Edits to an antibody Fv against the RNA-binding domain of ribosomal protein uS4A

The target was the S4 RNA-binding domain of small ribosomal subunit protein uS4A from Clostridium perfringens.

Target (residues written without a prefix): MRLDNVVYRLGYGASRTEARQLVNHGHFLVNGKKVDIASFKVSVNDVITVCEKSRGSERFKMFAEN

Starting Fv (heavy chain H: and light chain L:, each numbered sequentially): VH: QVQLVQSGAEVKKPGASVKVSCKASGYTFTDSLIHWVRQAPGQGLEWMGWIDLLYQVVNYTQMFQGRVTMTRDTSISTAYMEVSRLRSDDTAVYYCARQSLANRRSRYLDVWGKGTTVTVSS VL: QSALTQPPSASGSPGQSVTISCTGTSSDGRDLSNVSWYQQHPGKAPKLMIYEVSKRPSGVPDRFSGSKSGNTASLTVSGLQAEDEADYYCSSMDPLNRAVFGGGTKLTVL

Modelled complex:
């Protein structure tokens, strides 16, 4: 499972391309560690979160909300 | 038509584990998150976490991290929630609830199971 | 901190209107733009009454309405009926789809 597909499905980005950009810009953590590789393989039971700086960012919210 | 059917009531002793099931019907199971929400007697609703039913990616509330496990079996459209090392204050009704991902913007719980009462007593 | 605050109780007579408030904070990055409201009768599961602040699911009567202003969302029940006596919870989700619930409001119909 690619990280960009998982975050897209969870509502981030209006397109898979935008979701990929959100990952590449370092907005997401996998099990508490930042992952900026869009093709990162997500495993069963992985925990995906947003880094603290990104959680309050209006730019990130714009990508997440559309 | 859309419904979530939960397993029956459980009585457990402190230190044990409980696994509650939540079978979905009437929609595409993997197009949703299942949230688990509990309610102690006389208390309000307490969010426990969610599971993405396609990928089994999870998010747990901090208070349950390390004690809760959420899983699913897509072949029978069933989500599971297991709490280990039960304490008496885990006595509650445990609900499963659906968040549809069909449009990816539905941030609310539109369908609820009827709840599973778990009683933890010595 | 990231709590949603509701009054513990509210009451009204049949035919009256009652409004239940739900006040959040902006400290956890939540806003109330996705507030939902749930009705729970004793011994029953919660039922979605309002989503996205003011939208009603099919089957919910239009005497249930929602609004928000600033950090406060409101559920208004007009034309109060005996069957409306229940607990009411507000909820919101953060960008990671993590939910929080208000403490609940017991609505009594006098």
């Amino acid at each position: 499972m690619r990280l960009d597909n998982v975050v897209y499905r969870l509502g981030y980005g209006a397109s898979r391309t935008e979701a990929r950009q959100l990952v590449n810009h370092g907005h997401f953590l996998v099990n508490g560690k930042k992952v900026d590789i869009a093709s990162f393989k997500v495993s069963v039971n992985d925990v995906i979160t947003v880094c603290e700086k990104s959680r309050g960012s209006e730019r990130f919210k714009m990508f997440a909300e559309n | 038509q859309v419904q979530l059917v939960q397993s029956g009531a459980e009585v457990k002793k402190p230190g044990a584990s409980v696994k509650v099931s939540c079978k979905a019907s009437g929609y595409t199971f993997t197009d949703s998150l299942i949230h688990w929400v509990r309610q102690a007697p006389g208390q309000g609703l307490e969010w426990m976490g969610w599971i993405d039913l396609l990928y089994q990616v999870v998010n747990y509330t901090q208070m349950f991290q390390g004690r809760v496990t959420m899983t699913r079996d897509t072949s029978i459209s069933t989500a599971y929630m297991e709490v280990s090392r039960l304490r008496s204050d885990d006595t509650a009704v445990y609900y499963c609830a659906r968040q549809s991902l069909a449009n990816r913007r539905s941030r609310y719980l539109d369908v609820w199971g009827k709840g599973t009462t778990v009683t933890v007593s010595s | 901190q990231s709590a949603l605050t509701q009054p513990p109780s509210a009451s009204g007579s049949p035919g009256q209107s009652v409004t239940i408030s739900c006040t959040g904070t902006s400290s956890d990055g939540r806003d109330l733009s996705n507030v939902s409201w749930y009705q729970q009768h004793p011994g029953k599961a919660p039922k979605l009454m309002i989503y996205e602040v003011s939208k009603r699911p099919s089957g919910v009567p239009d005497r249930f309405s929602g609004s928000k202003s600033g950090n406060t969302a409101s559920l208004t029940v007009s034309g109060l009926q005996a069957e409306d006596e229940a607990d009411y919870y507000c909820s919101s989700m953060d960008p990671l789809n993590r939910a929080v619930f208000g403490g609940g409001t017991k609505l009594t119909v006098l």

All structures and effects described here came from computation, and none from experiment.

The H:D52N+H:R104I mutant was predicted to compromise affinity relative to the starting design. In CDR-H2, H:D52 had formed a salt bridge with R9 on a target helix, while H:R104 in CDR-H3 had lain against Y8 and R9 and hydrogen-bonded to the Y8 and G13 backbone. Asparagine lacks the charge and isoleucine the side-chain donors, but the mutant could not be placed reliably, and neither edit could be blamed alone.

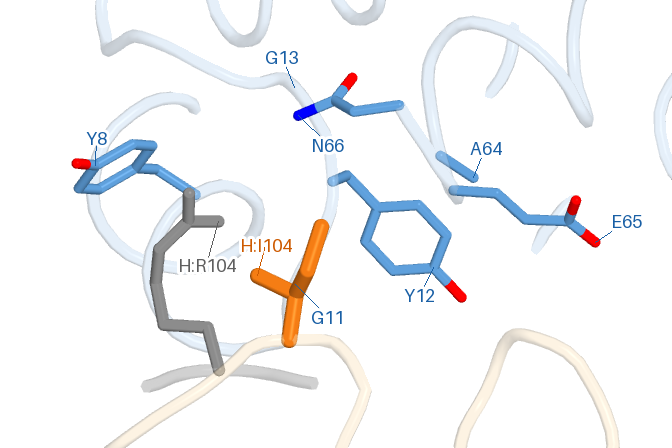
H:R104I near Y8, G11 and G13, with the mutant laid onto the earlier pose; in the close-ups, old side chains are gray, new ones orange and target residues blue. Only one of the repeated predictions is pictured each time, with dashes for its possible hydrogen bonds; the text follows the consensus of the predictions, so the two can differ.

H:Q99R was modeled next and appeared to enhance binding. The CDR-H3 glutamine had made no lasting contact, whereas the longer arginine reached the backbone of L10. H:R104 gained hydrogen bonds to Y8 and the A14 backbone, and H:N59 to the I48 backbone, although H:V58 lost its packing on N45 and L:L96 its bond to Y12. The benefit may therefore have been partly indirect. This became the best design so far.

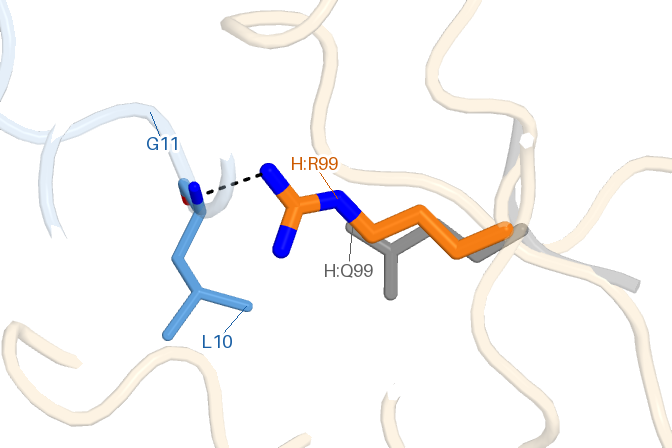
H:Q99R with target residues L10 and G11.

The H:R105G mutant was expected to leave the Fv less able to bind. This CDR-H3 arginine had rested on the target loop residues G11, A14 and N66 and hydrogen-bonded to the G13 backbone. Glycine kept none of that, and neighboring H:R104 lost its newly gained bonds, suggesting that H:R105 also steadied the loop.

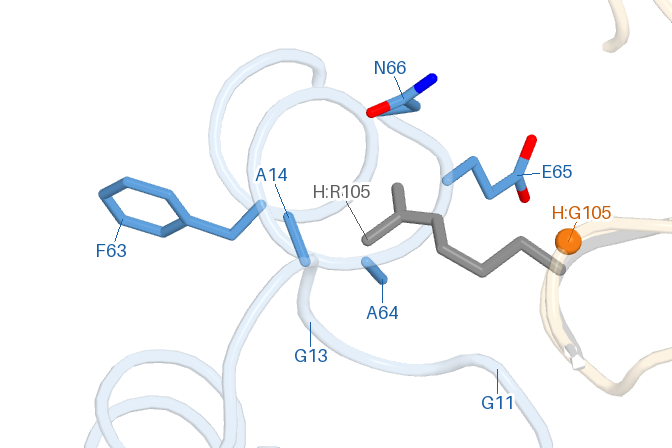
H:R105G with G11, G13, A14 and N66.

With H:R99V+L:P95E, the Fv was predicted to bind worse. Valine gave up the bond to L10, and H:L33, H:N59 and H:R104 also lost contacts. In CDR-L3, glutamate kept the proline's backbone hydrogen bond to Y12, traded packing on F60 for Y12 and R55, and formed a salt bridge with R55. The heavy-chain losses may have outweighed that charge pair, but the edits were not separated.

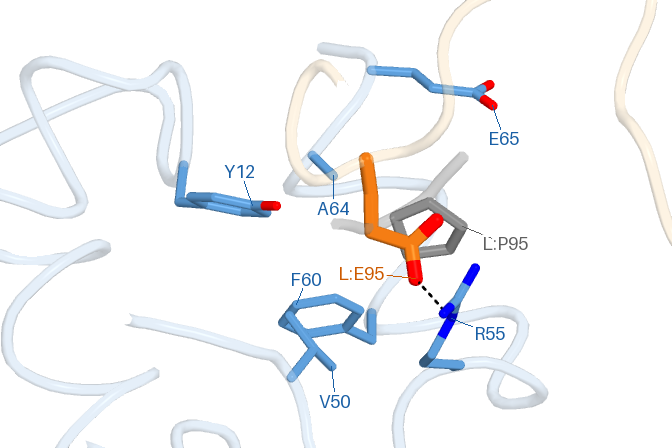
L:P95E with Y12, R55 and F60.

For L:G29Q, the computed verdict was an equivalent binder. The CDR-L1 glycine had only grazed R55 and K61, and glutamine brought a backbone hydrogen bond to K61. That bond at the rim apparently added little, and the edit was not kept.

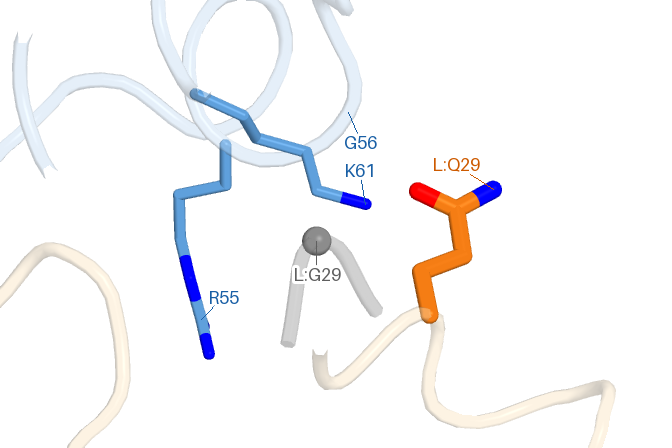
L:G29Q with R55, G56 and K61.

Between the best design so far and the H:L101S mutant, the better predicted binder was the former. The CDR-H3 leucine had packed against R9, whose long aliphatic stem suits a hydrophobic neighbor, and serine was probably too short to do so. H:R99 gained a bond to the R9 backbone, but H:N59, H:R107 and L:N97 lost hydrogen bonds to the target.

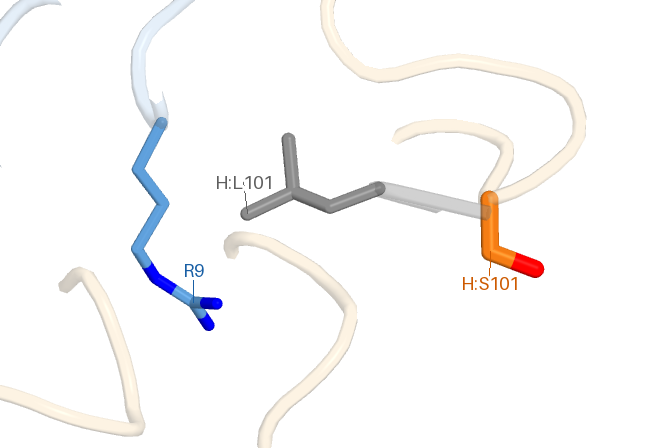
H:L101S beside R9.

The L:G29S+L:S33R mutant was predicted to boost affinity. At L:29, serine lost even the glycine's glancing contacts. At L:33, also in CDR-L1, an unengaged serine became an arginine that formed salt bridges with E58 and E65. Reaching these acidic residues seemed the likelier source of the gain, though neither edit was tried alone. Both were carried forward in the new best design so far.

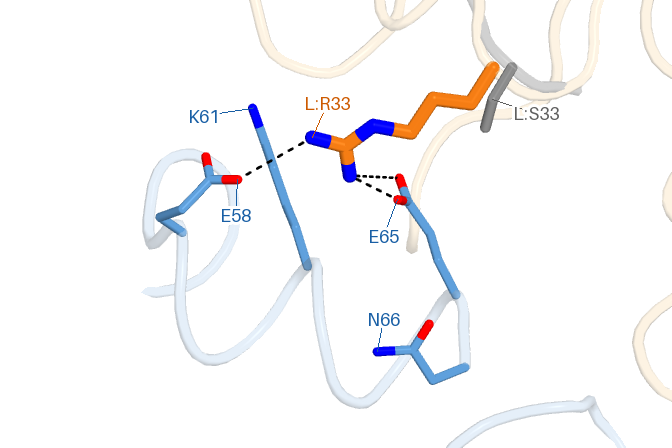
L:S33R with E58, K61 and E65.

In the model, H:V58T+L:L96R appeared to impair binding severely, and no dependable pose emerged. H:V58 in CDR-H2 had packed on V47 and paired its backbone with D46 and I48, while L:L96 in CDR-L3 had covered the strand residues T49 and V50, along with R55. Both edits made hydrophobic contacts more polar, and arginine may also have been repelled by R55, but their separate effects were unknown.

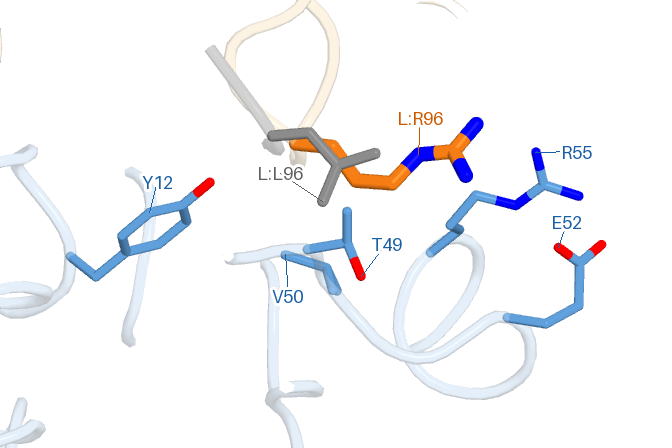
L:L96R with T49, V50 and R55.

The L:P95D mutant was expected to leave the Fv far better able to bind. Aspartate retained the proline's backbone bond to Y12 and its packing on F60, and added packing and a salt bridge with R55 and a hydrogen bond to the G56 backbone. The short acidic side chain seemed to fit this basic loop well enough to outweigh the contacts that H:R99 lost with L10 and H:R105 with N66. Glutamate had also reached R55, but its accompanying edit prevented a fair comparison. L:P95D joined the best design so far.

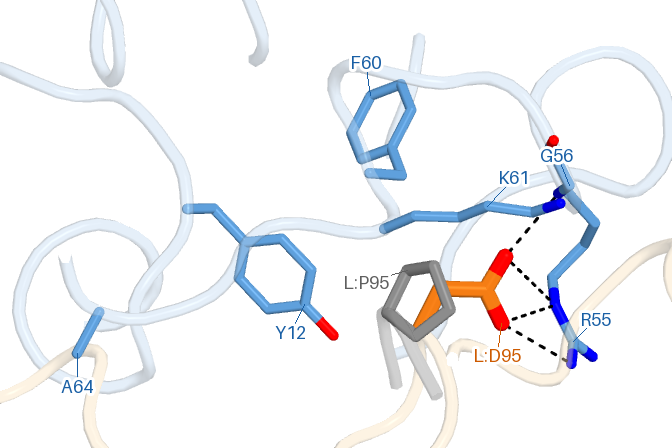
L:P95D with Y12, R55, G56 and F60.

With H:R105D, binding was predicted to be worse. The arginine, by now hydrogen-bonded to the G11 backbone and packed on G11 and A14, gave way to an aspartate that merely brushed G11. As with glycine, the likely problem was the loss of reach and of a donor for the target's backbone carbonyls.

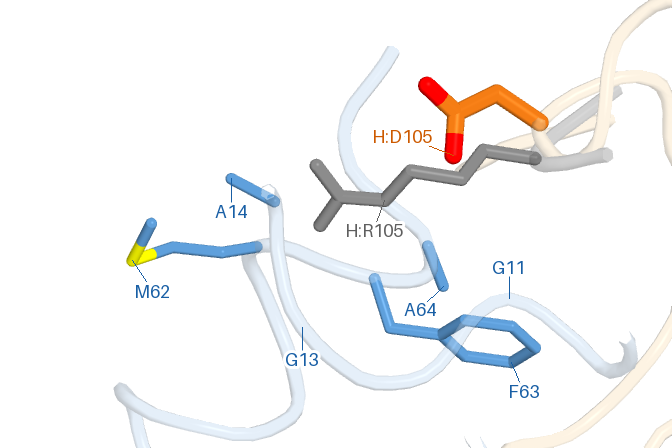
H:R105D with G11, G13 and A14.

The computed verdict on L:N97P was a greatly impaired binder. The CDR-L3 asparagine had hydrogen-bonded to the L10 backbone, whereas proline, which has no donor, only skimmed Y12. Nearby L:D95 and L:L96 lost their packing on R55, so the rigid ring may have distorted the loop. New contacts from H:V58 and H:N59 around V47 and I48 did not compensate.

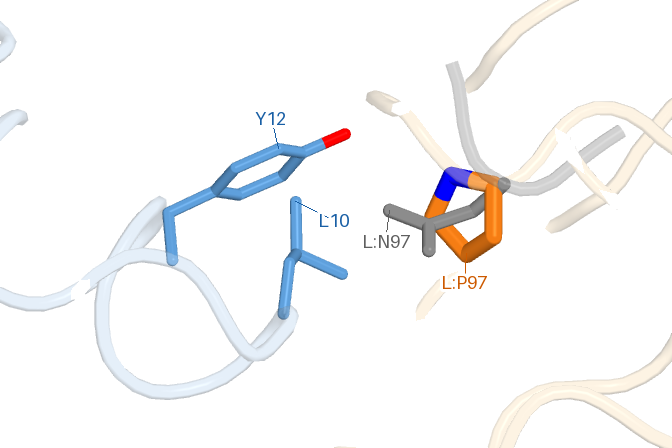
L:N97P with L10 and Y12.

Set against the H:R104F mutant, the best design so far was the better predicted binder by a wide margin. The arginine had hydrogen-bonded to Y8 and to the backbone of Y8, G13 and A14, besides packing on Y8 and R9. Phenylalanine kept only the packing on Y8, and L:R33 ended up near the like-charged K61. Bulk evidently could not replace a guanidinium group where the target's helix gave way to a loop.

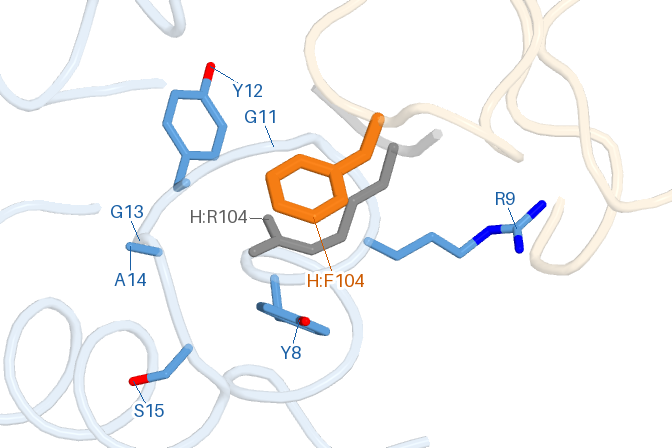
H:R104F with Y8, R9, G13 and A14.

The H:R104L+L:D95R mutant was predicted to compromise affinity badly, and its position on the target was uncertain. Leucine could not supply the hydrogen bonds of H:R104, and L:D95R put a positive charge where aspartate had paired with R55. Either change could plausibly have done serious harm.

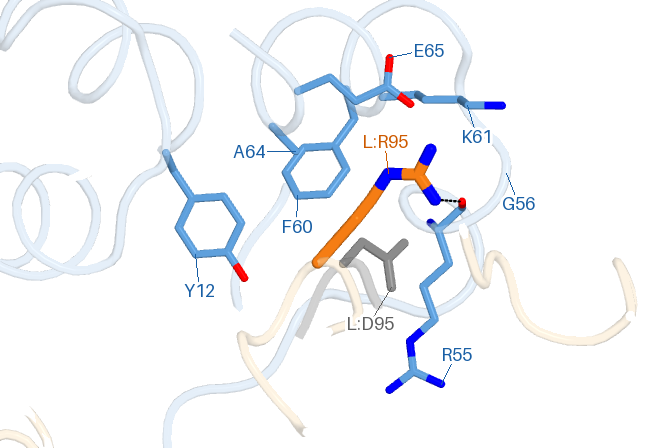
L:D95R with Y12, R55, G56 and F60.

When L:D95A was modeled, it appeared to impair binding. Alanine preserved the backbone bond to Y12 but lost the contacts with R55, G56 and F60, and adjacent L:D94 lost its own salt bridge with R55. New hydrogen bonds from H:R99 and H:R107 did not make up the difference, which supported a real role for the aspartate side chain.

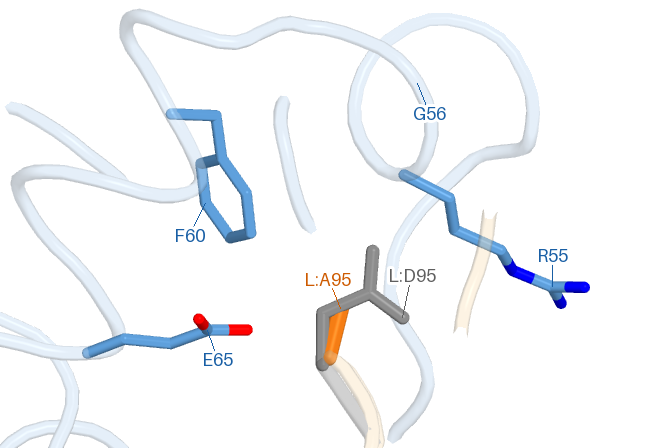
L:D95A with R55, G56 and F60.

The L:S27A mutant was expected to leave the Fv about as able to bind as before. The CDR-L1 serine had scarcely reached K61, and alanine made no consistent contact, so there was probably little to lose. L:N34 gained packing on F63 without evident benefit, and the edit was not kept.

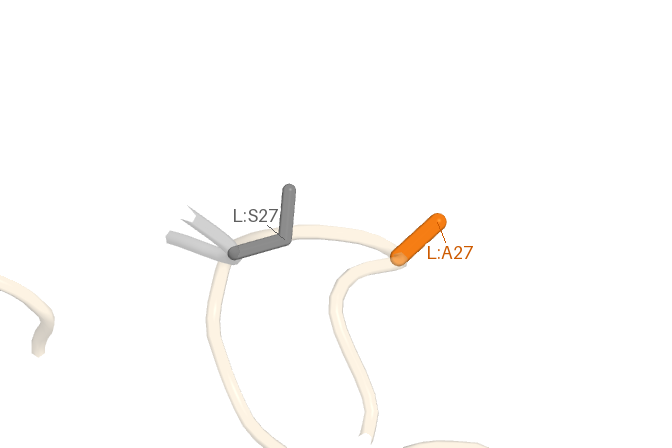
L:S27A, with the old binder laid onto the new pose and no target residue close enough to draw.

With H:L101Y, the Fv was predicted to bind far worse. Tyrosine only grazed R9, where leucine had packed, and H:R104 lost its packing on R9 too. Together with the serine result, this suggested a site that needed leucine's size and shape, with the larger ring perhaps disturbing its neighbor.

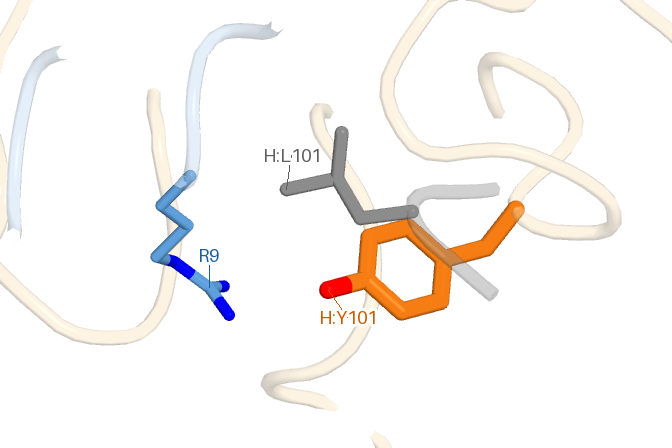
H:L101Y beside R9.

For H:Q56N+H:R104N, the computed verdict was a much weaker binder. In CDR-H2, H:Q56 had packed on V44 and hydrogen-bonded to N45, including backbone to backbone, whereas asparagine only skirted the stretch from V44 to I48. H:N104 kept the Y8 backbone bond and R9 packing but no longer reached G13 or A14, and H:R105 lost its packing on G11. Both replacements were polar but probably too short, though their shares of the loss were unresolved.

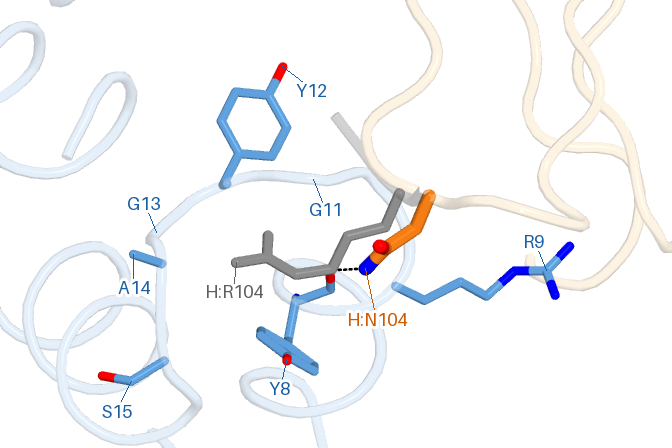
H:R104N with Y8, R9, G13 and A14.

The best design overall carried H:Q99R+L:G29S+L:S33R+L:P95D. It had a confidently modeled interface and was predicted to bind far better than the starting Fv.

Final Fv: VH: QVQLVQSGAEVKKPGASVKVSCKASGYTFTDSLIHWVRQAPGQGLEWMGWIDLLYQVVNYTQMFQGRVTMTRDTSISTAYMEVSRLRSDDTAVYYCARRSLANRRSRYLDVWGKGTTVTVSS VL: QSALTQPPSASGSPGQSVTISCTGTSSDSRDLRNVSWYQQHPGKAPKLMIYEVSKRPSGVPDRFSGSKSGNTASLTVSGLQAEDEADYYCSSMDDLNRAVFGGGTKLTVL

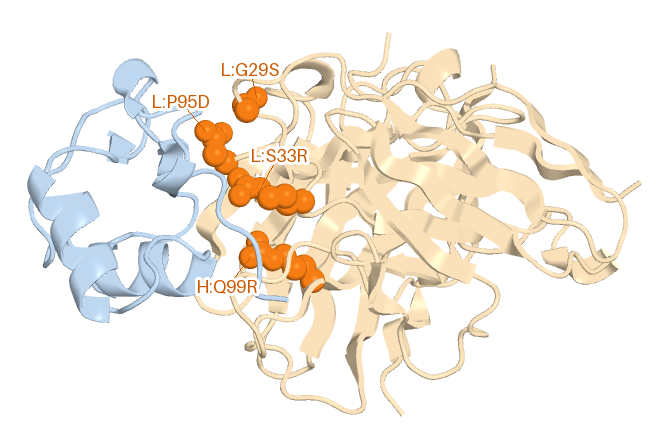
The final complex, with the target pale blue, the binder pale orange and side chains that differ from the start as orange spheres.

Taken together, the predictions favored long hydrogen-bond donors for the exposed target backbone from Y8 to A14, namely arginine at H:104 and H:105, along with asparagine at L:97 for L10. Arginine at H:99 also helped, although its direct contact did not persist. Beside R9 they favored leucine at H:101. On the light-chain side they favored matched charges, with aspartate at L:95 against R55 and, less certainly, arginine at L:33 near E58.

H:D52 against R9, H:Q56 and H:V58 along the N45 loop, and L:L96 over T49 and V50 looked worth keeping, though each was changed only alongside another edit. L:27 and L:29 seemed tolerant. The predictions argued against shortening the arginines at H:104 and H:105 or stripping their donors, against a much smaller or bulkier residue at H:101, against proline at L:97, and probably against any positive charge facing R55.